Engineer: The site on RsmD, a 16S rRNA methyltransferase from Oscillospiraceae, mixes positively charged lysines and arginines with small nonpolar patches. How does a 66-residue minibinder cover both?

Target sequence: MRIIAGTARGLKLLSLGSLDTRPTLDRVKEPLFSMLMPYLDGADVLDLFAGSGALGLEALSRGASKCTFVDKNPKCRAVIEGNIKKTRFDEKSVVKTEDFARFLNSCAEKFSLVFLDPPYKAGVYKDCLKLLCENNLLRDGAVIVLEADADEKFSENDFLEFSLLKERKYGRVKLYILQKSHLSQ

Starting binder: HHYKLNPEERRFTRMLIDILIEILNMLDREEDKNREEGNYEMAEFLEELEQIVQRIIIMLMMMLNQ

Predicted starting complex, target first:
């Protein structure tokens, strides 16, 4: 997978190789970031199930100010750190090797753009959204991106108090773009 | 089978990772060149070498994280 645009455009990222179970990420990265264009410049990014870090690194390349990469898998940590080194985003990057719930309950930072690509469970999305709100981790107007399998089913109640800005299907992947309301607090 | 690297071993390991990243970038450029020239067997071979080098880089990063 390559960085598509920005200051690190064209760099080939290290991949998870033998753990490559999500090949759809490459197919959706370009249309996703086209939709995110208004939110990228100066963004404080959280890549909560970072994997290789491809989403967070693309955001940094396109003008985000900082990215926190979270993944509990030590192999993912190594891949993310190697990719930070390749892209030279060391000073804009923080890597956390923790469970998502532990991280969200201990974090004191606020984010403006959050990527959620958890494995296959609608309950995990709901837990993430709940913890982001309860722990006051989101700036006003923060945008949350959910990347799920196309056969994953969500009701409006699964999005809690977030507004659904966009929903797009790309083959086997479905993208949901949510926004925190300035009034929902 | 992992053991904690001492400071000198850590410094060597970081240097080795830097070298391997440069080798990986060279292999990627050679792969692209061969694909543009229609040398698809060579391009696929270079891609396989990239996968090997990448796995070594990941292993070394994991050692640093011990």
């Amino acid at each position: 997978m390559r960085i598509i645009a920005g200051t690190a455009r064209g760099l080939k990222l290290l991949s998870l190789g033998s753990l490559d179970t999500r090949p759809t990420l490459d197919r959706v990265k370009e249309p996703l970031f086209s939709m995110l264009m208004p939110y990228l410049d100066g963004a404080d990014v959280l890549d909560l199930f970072a994997g290789s870090g491809a989403l967070g690194l693309e955001a940094l390349s396109r003008g985000a100010s900082k990215c926190t990469f979270v993944d509990k898998n030590p192999k993912c940590r190594a891949v993310i750190e190697g990719n930070i080194k390749k892209t030279r985003f060391d000073e804009k990057s923080v890597v956390k090797t923790e469970d998502f719930a532990r991280f969200l309950n201990s974090c004191a930072e606020k984010f403006s753009l959050v990527f959620l690509d958890p494995p296959y469970k609608a309950g995990v999305y709901k837990d993430c959204l709940k913890l982001l709100c309860e722990n006051n981790l989101l700036r006003d107007g923060a945008v949350i991106v959910l990347e799920a399998d196309a056969d994953e089913k969500f009701s409006e109640n699964d999005f809690l108090e977030f507004s659904l800005l966009k929903e797009r299907k790309y083959g086997r992947v479905k993208l949901y773009i949510l926004q925190k309301s300035h009034l929902s607090q | 089978h992992h053991y904690k690297l001492n400071p000198e071993e850590r410094r060597f390991t970081r240097m080795l990772i830097d070298i391997l990243i440069e080798i990986l970038n060279m292999l990627d450029r050679e792969e692209d060149k061969n694909r543009e020239e229609g040398n698809y067997e060579m391009a696929e071979f270079l891609e396989e070498l990239e996968q090997i080098v990448q796995r070594i880089i990941i292993m070394l990063m994991m050692m640093l994280n011990q």

Analyst: It starts with two helices against the site. Helix 1 faces target R2, K12, K85 and K86, while helix 2 runs past L14, S15 and the stretch from K75 to E81. All structures and binding effects here are computed, and only experiments could confirm them.

Engineer: Each round mutates the current lead, initially the starting binder. What does I58T do?

Analyst: It makes a far poorer predicted binder. I58, in helix 2, rests against target K75 and V79, and with threonine the complex cannot be modelled reliably. A smaller, polar side chain probably covers that patch badly.

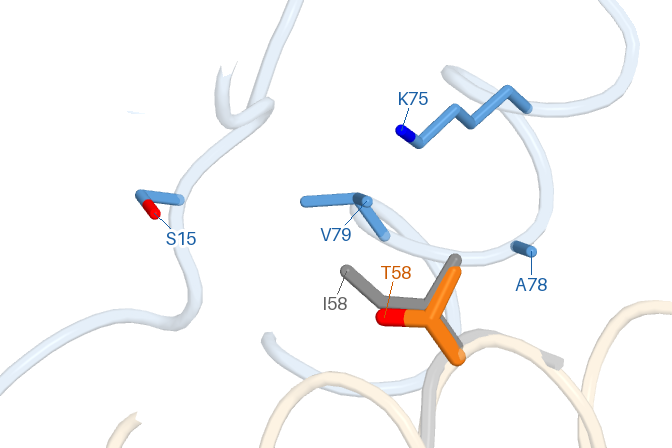
I58T near target S15, K75, A78 and V79, with the old side chain gray, the new one orange and target residues blue. The close-ups each come from a single predicted structure, whose polar contacts are dashed; the text counts only contacts that most of the models share.

Engineer: And Q51D, in the same helix?

Analyst: That is predicted to be tolerated. Neither glutamine nor aspartate holds a lasting contact with the target, so the added charge seems to lack a partner.

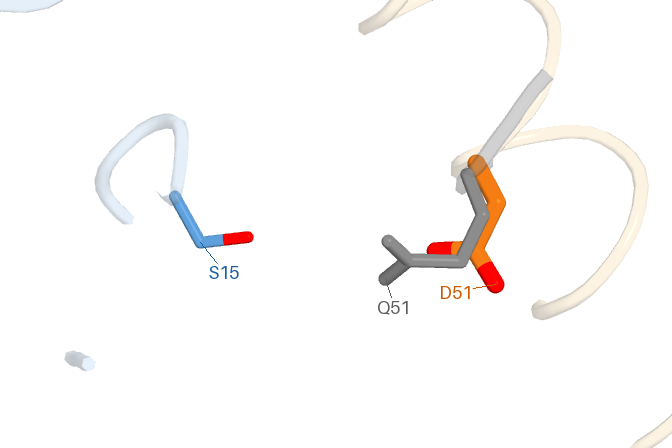
Q51D beside target S15.

Engineer: What about D18E, in helix 1?

Analyst: The modelled interaction stays about the same. The longer acid keeps the salt bridge to target K85 and also leans against that lysine, while binder I57 meets target L14. These additions bring no clear gain, so D18 stays.

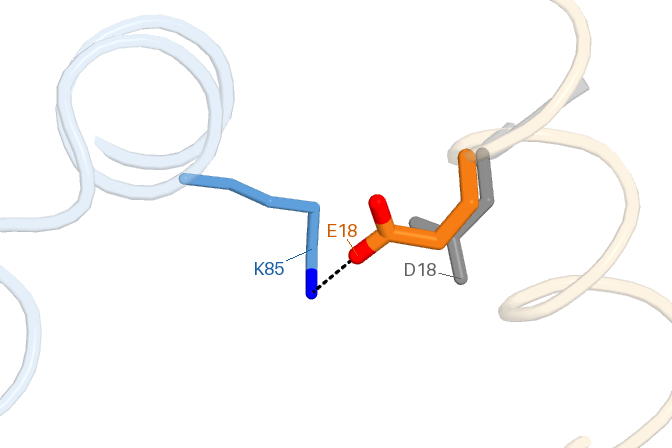
D18E with target K85.

Engineer: How does I21E fare?

Analyst: It is predicted to be severely damaging. I21 lies against target K85 and K86, and the glutamate variant has no dependable placement. An acid might seem suited to lysines, but their long carbon stems probably favor a nonpolar neighbor here.

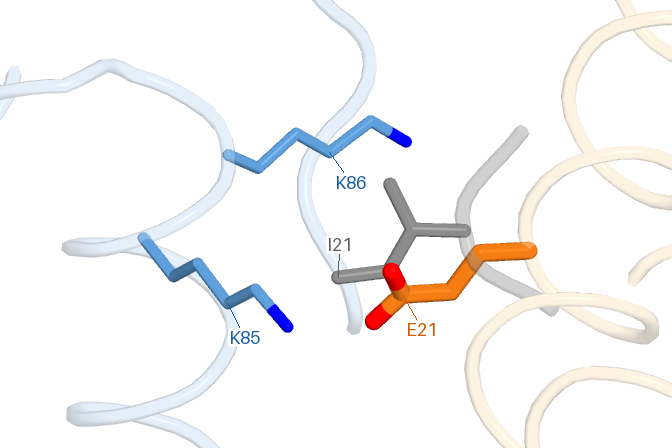
I21E with target K85 and K86.

Engineer: Further along helix 1, D28L?

Analyst: The modelled interaction gets much weaker. D28 pairs with target R2 and touches K12, whereas leucine leaves the binding arrangement uncertain. Losing a negative charge among basic residues is a likely cause.

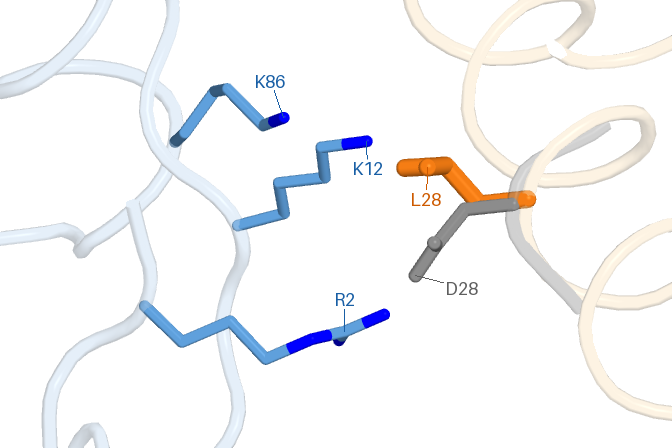
D28L among target R2, K12 and K86.

Engineer: What happens with N65Y, at the end of helix 2?

Analyst: The result is a poorer predicted binder. N65 touches target R77 and hydrogen-bonds to E81. Tyrosine touches both but loses the hydrogen bond, which its bulk apparently cannot make up for.

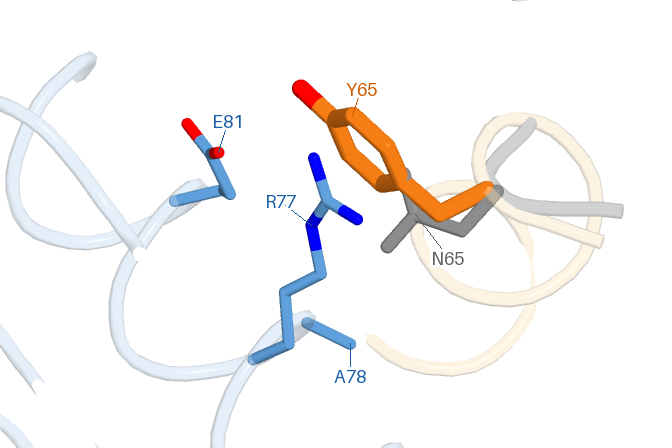
N65Y near target R77, A78 and E81.

Engineer: And M61F, one turn back?

Analyst: This mutation is predicted to be advantageous, and it joins the current lead. Methionine covers target A78 and E81, and phenylalanine extends that to G82. Alanine and glycine leave a shallow surface that plausibly suits a flat ring.

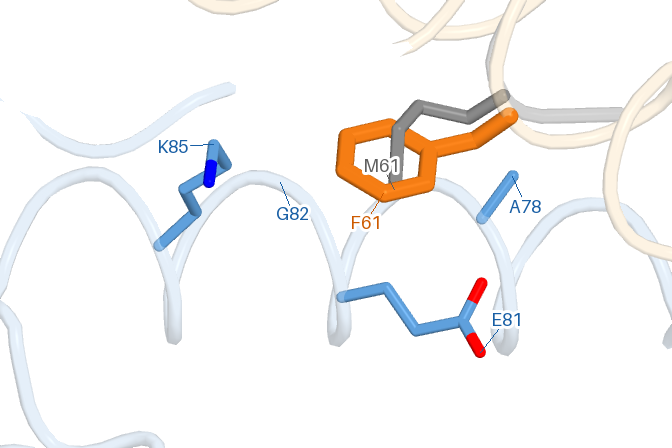
M61F with target A78, E81, G82 and K85.

Engineer: What does the charge reversal E22K do in helix 1?

Analyst: Predicted binding hardly moves, so E22 stays. The glutamate only grazes target R88 in this lead, and lysine finds no regular partner, suggesting there is little to lose.

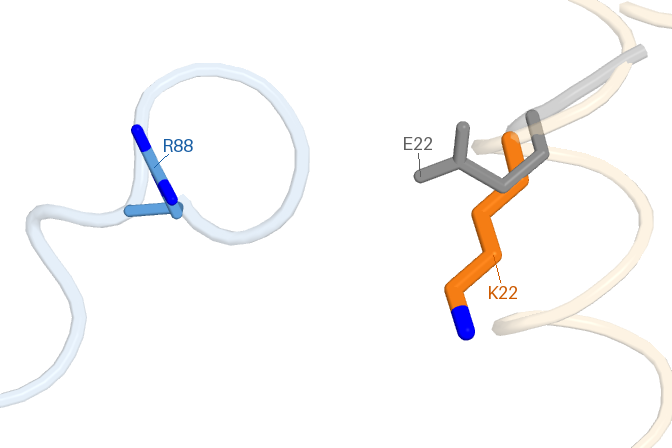
E22K beside target R88.

Engineer: How about D28W?

Analyst: It is a much poorer predicted binder. In this lead's model D28 lies against target K12 without a steady bridge to R2. Tryptophan reaches both K12 and K86, yet added contact apparently cannot replace a small acid in these positive surroundings.

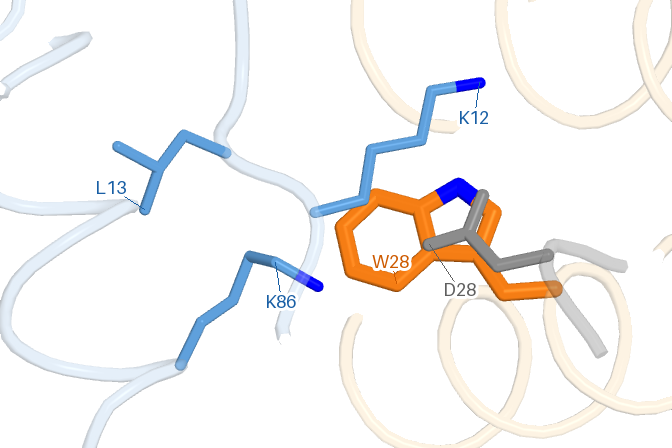
D28W near target K12, L13 and K86.

Engineer: And I21L?

Analyst: Leucine is predicted to be tolerated, though it is not carried forward. Like isoleucine, it sits against target K85 and K86. Set beside the glutamate result, this suggests nonpolar character matters more than exact branching.

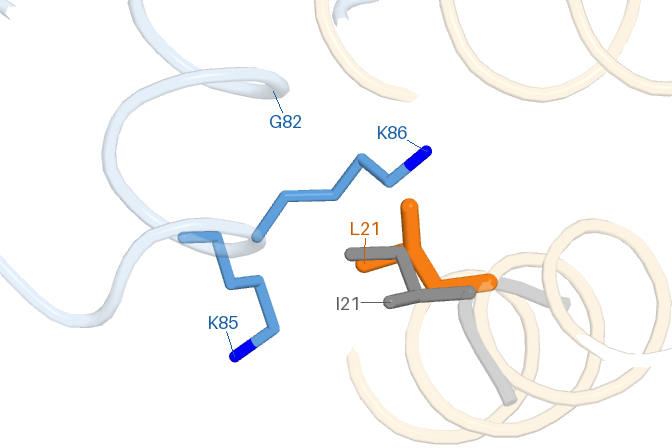
I21L with target G82, K85 and K86.

Engineer: What comes of L24E, a turn further on?

Analyst: The modelled interaction is essentially unchanged, and L24 stays. Leucine only brushes target L14 and K86. Glutamate forms a salt bridge with K86, and binder E50 settles against target K12. The cost of taking the new charge out of water may cancel its benefit.

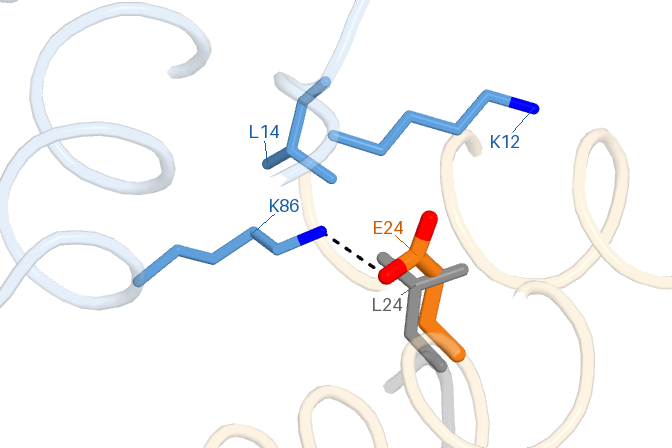
L24E among target K12, L14 and K86.

Engineer: What about E31Q, late in helix 1?

Analyst: It gives a comparable predicted binder and is not kept. The salt bridge to target K12 fades to a slight touch, so this pairing looks dispensable, perhaps because other binder acids lie nearby.

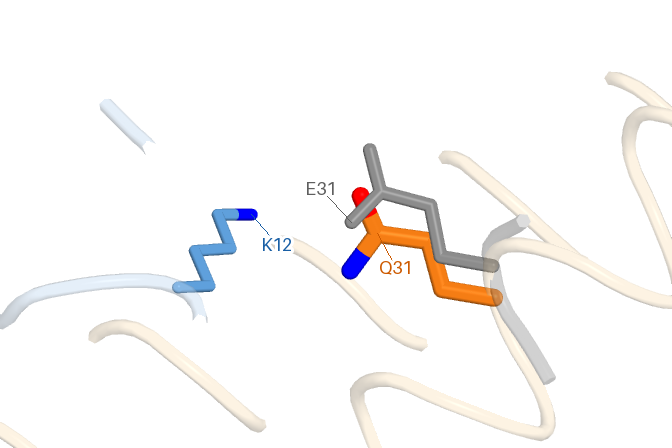
E31Q beside target K12.

Engineer: How does N25Y turn out?

Analyst: The modelled interaction gets stronger, so the current lead now carries N25Y with M61F. N25 hydrogen-bonds to target K86 in the starting design but scarcely reaches it after M61F. Tyrosine lies against L11 and K86 and hydrogen-bonds to the K86 backbone. Its ring and hydroxyl seem to suit a spot with both nonpolar and polar partners.

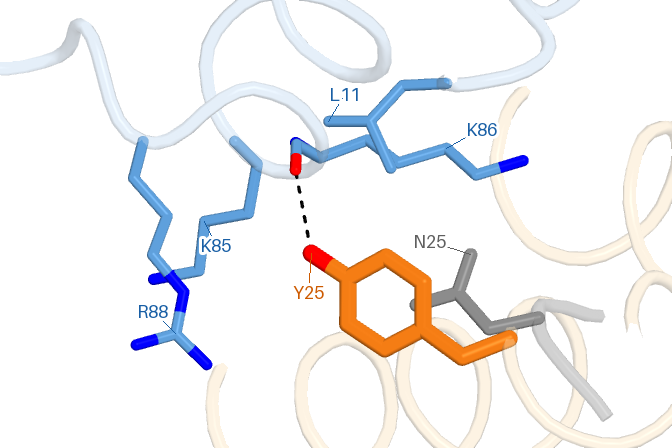
N25Y with target L11, K85, K86 and R88.

Engineer: Back in helix 2, F61K?

Analyst: Lysine is predicted to be highly damaging. The ring's cover over target A78, E81 and G82 gives way to a complex with no trustworthy arrangement. Although E81 could offer a charge partner, the patch appears to prefer nonpolar methionine or phenylalanine.

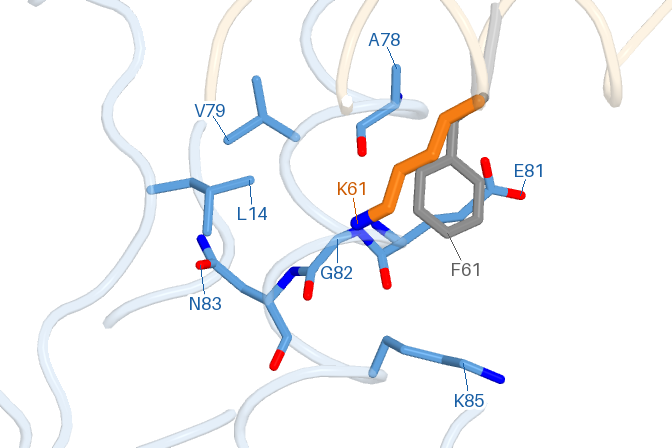
F61K, laid onto the earlier design's pose, near target A78, V79, E81, G82 and K85.

Engineer: And D28V?

Analyst: The modelled interaction becomes far weaker. Here D28 bridges to target R2 and touches K12, while the valine variant cannot be placed with confidence. Nonpolar replacements of very different sizes all do badly, which points to the missing acid.

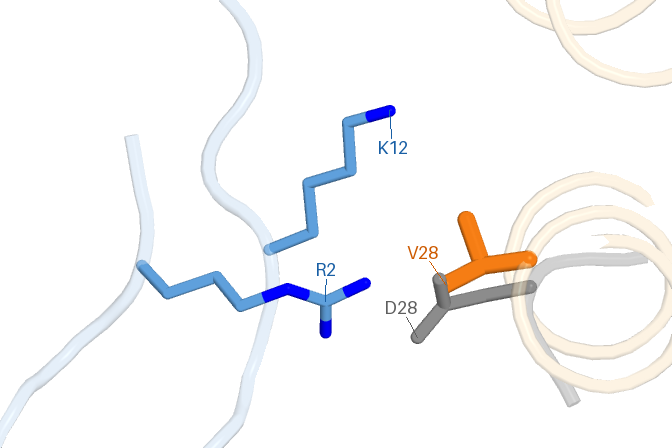
D28V with target R2 and K12.

Engineer: What about its neighbor, R29E?

Analyst: The reversal is predicted to be tolerated, and R29 stays. Neither side chain consistently engages the target. Elsewhere, binder E47 gains a salt bridge to target K12, with no evident benefit.

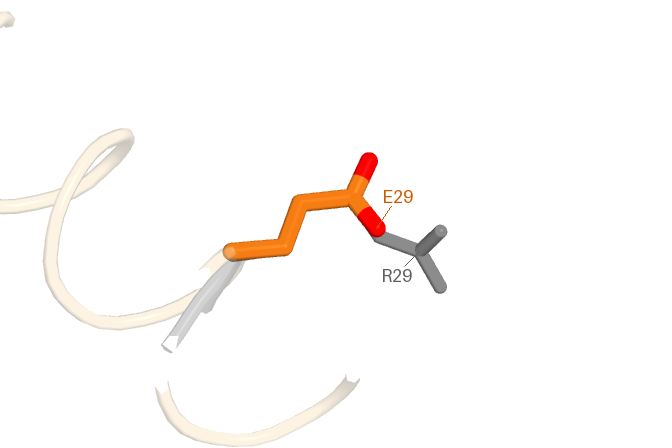
R29E, with no target residue close enough to be drawn.

Engineer: And I56M, in helix 2?

Analyst: Predicted binding is much the same, so I56 remains. Neither residue keeps contact with the target. Binder L24 now meets target K86, and D28 trades its R2 salt bridge for one with K86, hinting that either basic partner will do.

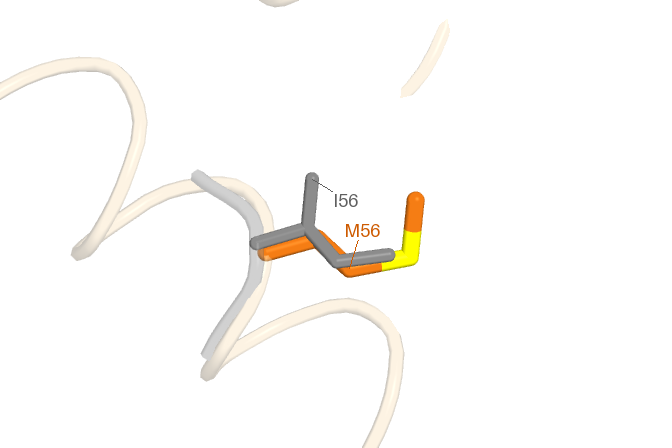
I56M, with no target residue near enough to be shown.

Engineer: Which design is best overall?

Analyst: The one carrying M61F and N25Y, a far better predicted binder than the start, with a confidently modelled interface.

Final binder: HHYKLNPEERRFTRMLIDILIEILYMLDREEDKNREEGNYEMAEFLEELEQIVQRIIIMLFMMLNQ

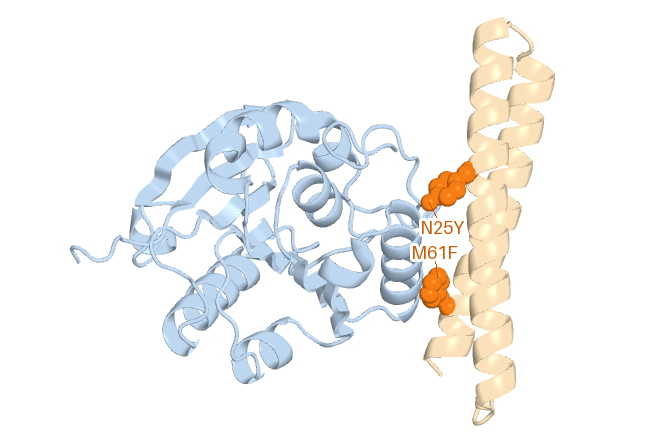
The whole final complex, with the target pale blue, the binder pale orange and the side chains that differ from the start as orange spheres.

Engineer: So what does this target want from a binder?

Analyst: The predictions favor a nonpolar center with selected polar partners around it. On helix 2, that means isoleucine at 58 against target V79, phenylalanine at 61 over A78, E81 and G82, and asparagine at 65 hydrogen-bonding to R77 and E81. On helix 1, they favor isoleucine or leucine at 21 against target K86, tyrosine at 25 by L11 and K86, and aspartate at 28 near R2 and K12.

Either acid serves at binder position 18, and positions 22, 24, 29, 31, 51 and 56 accept the substitutions tried. Binder D32, E50 and Q54 also contact the target, but their importance is untested. The predictions argue against charge at 21 or 61, threonine at 58, nonpolar residues at 28 and tyrosine at 65. Even on this positive surface, an extra salt bridge need not strengthen predicted binding.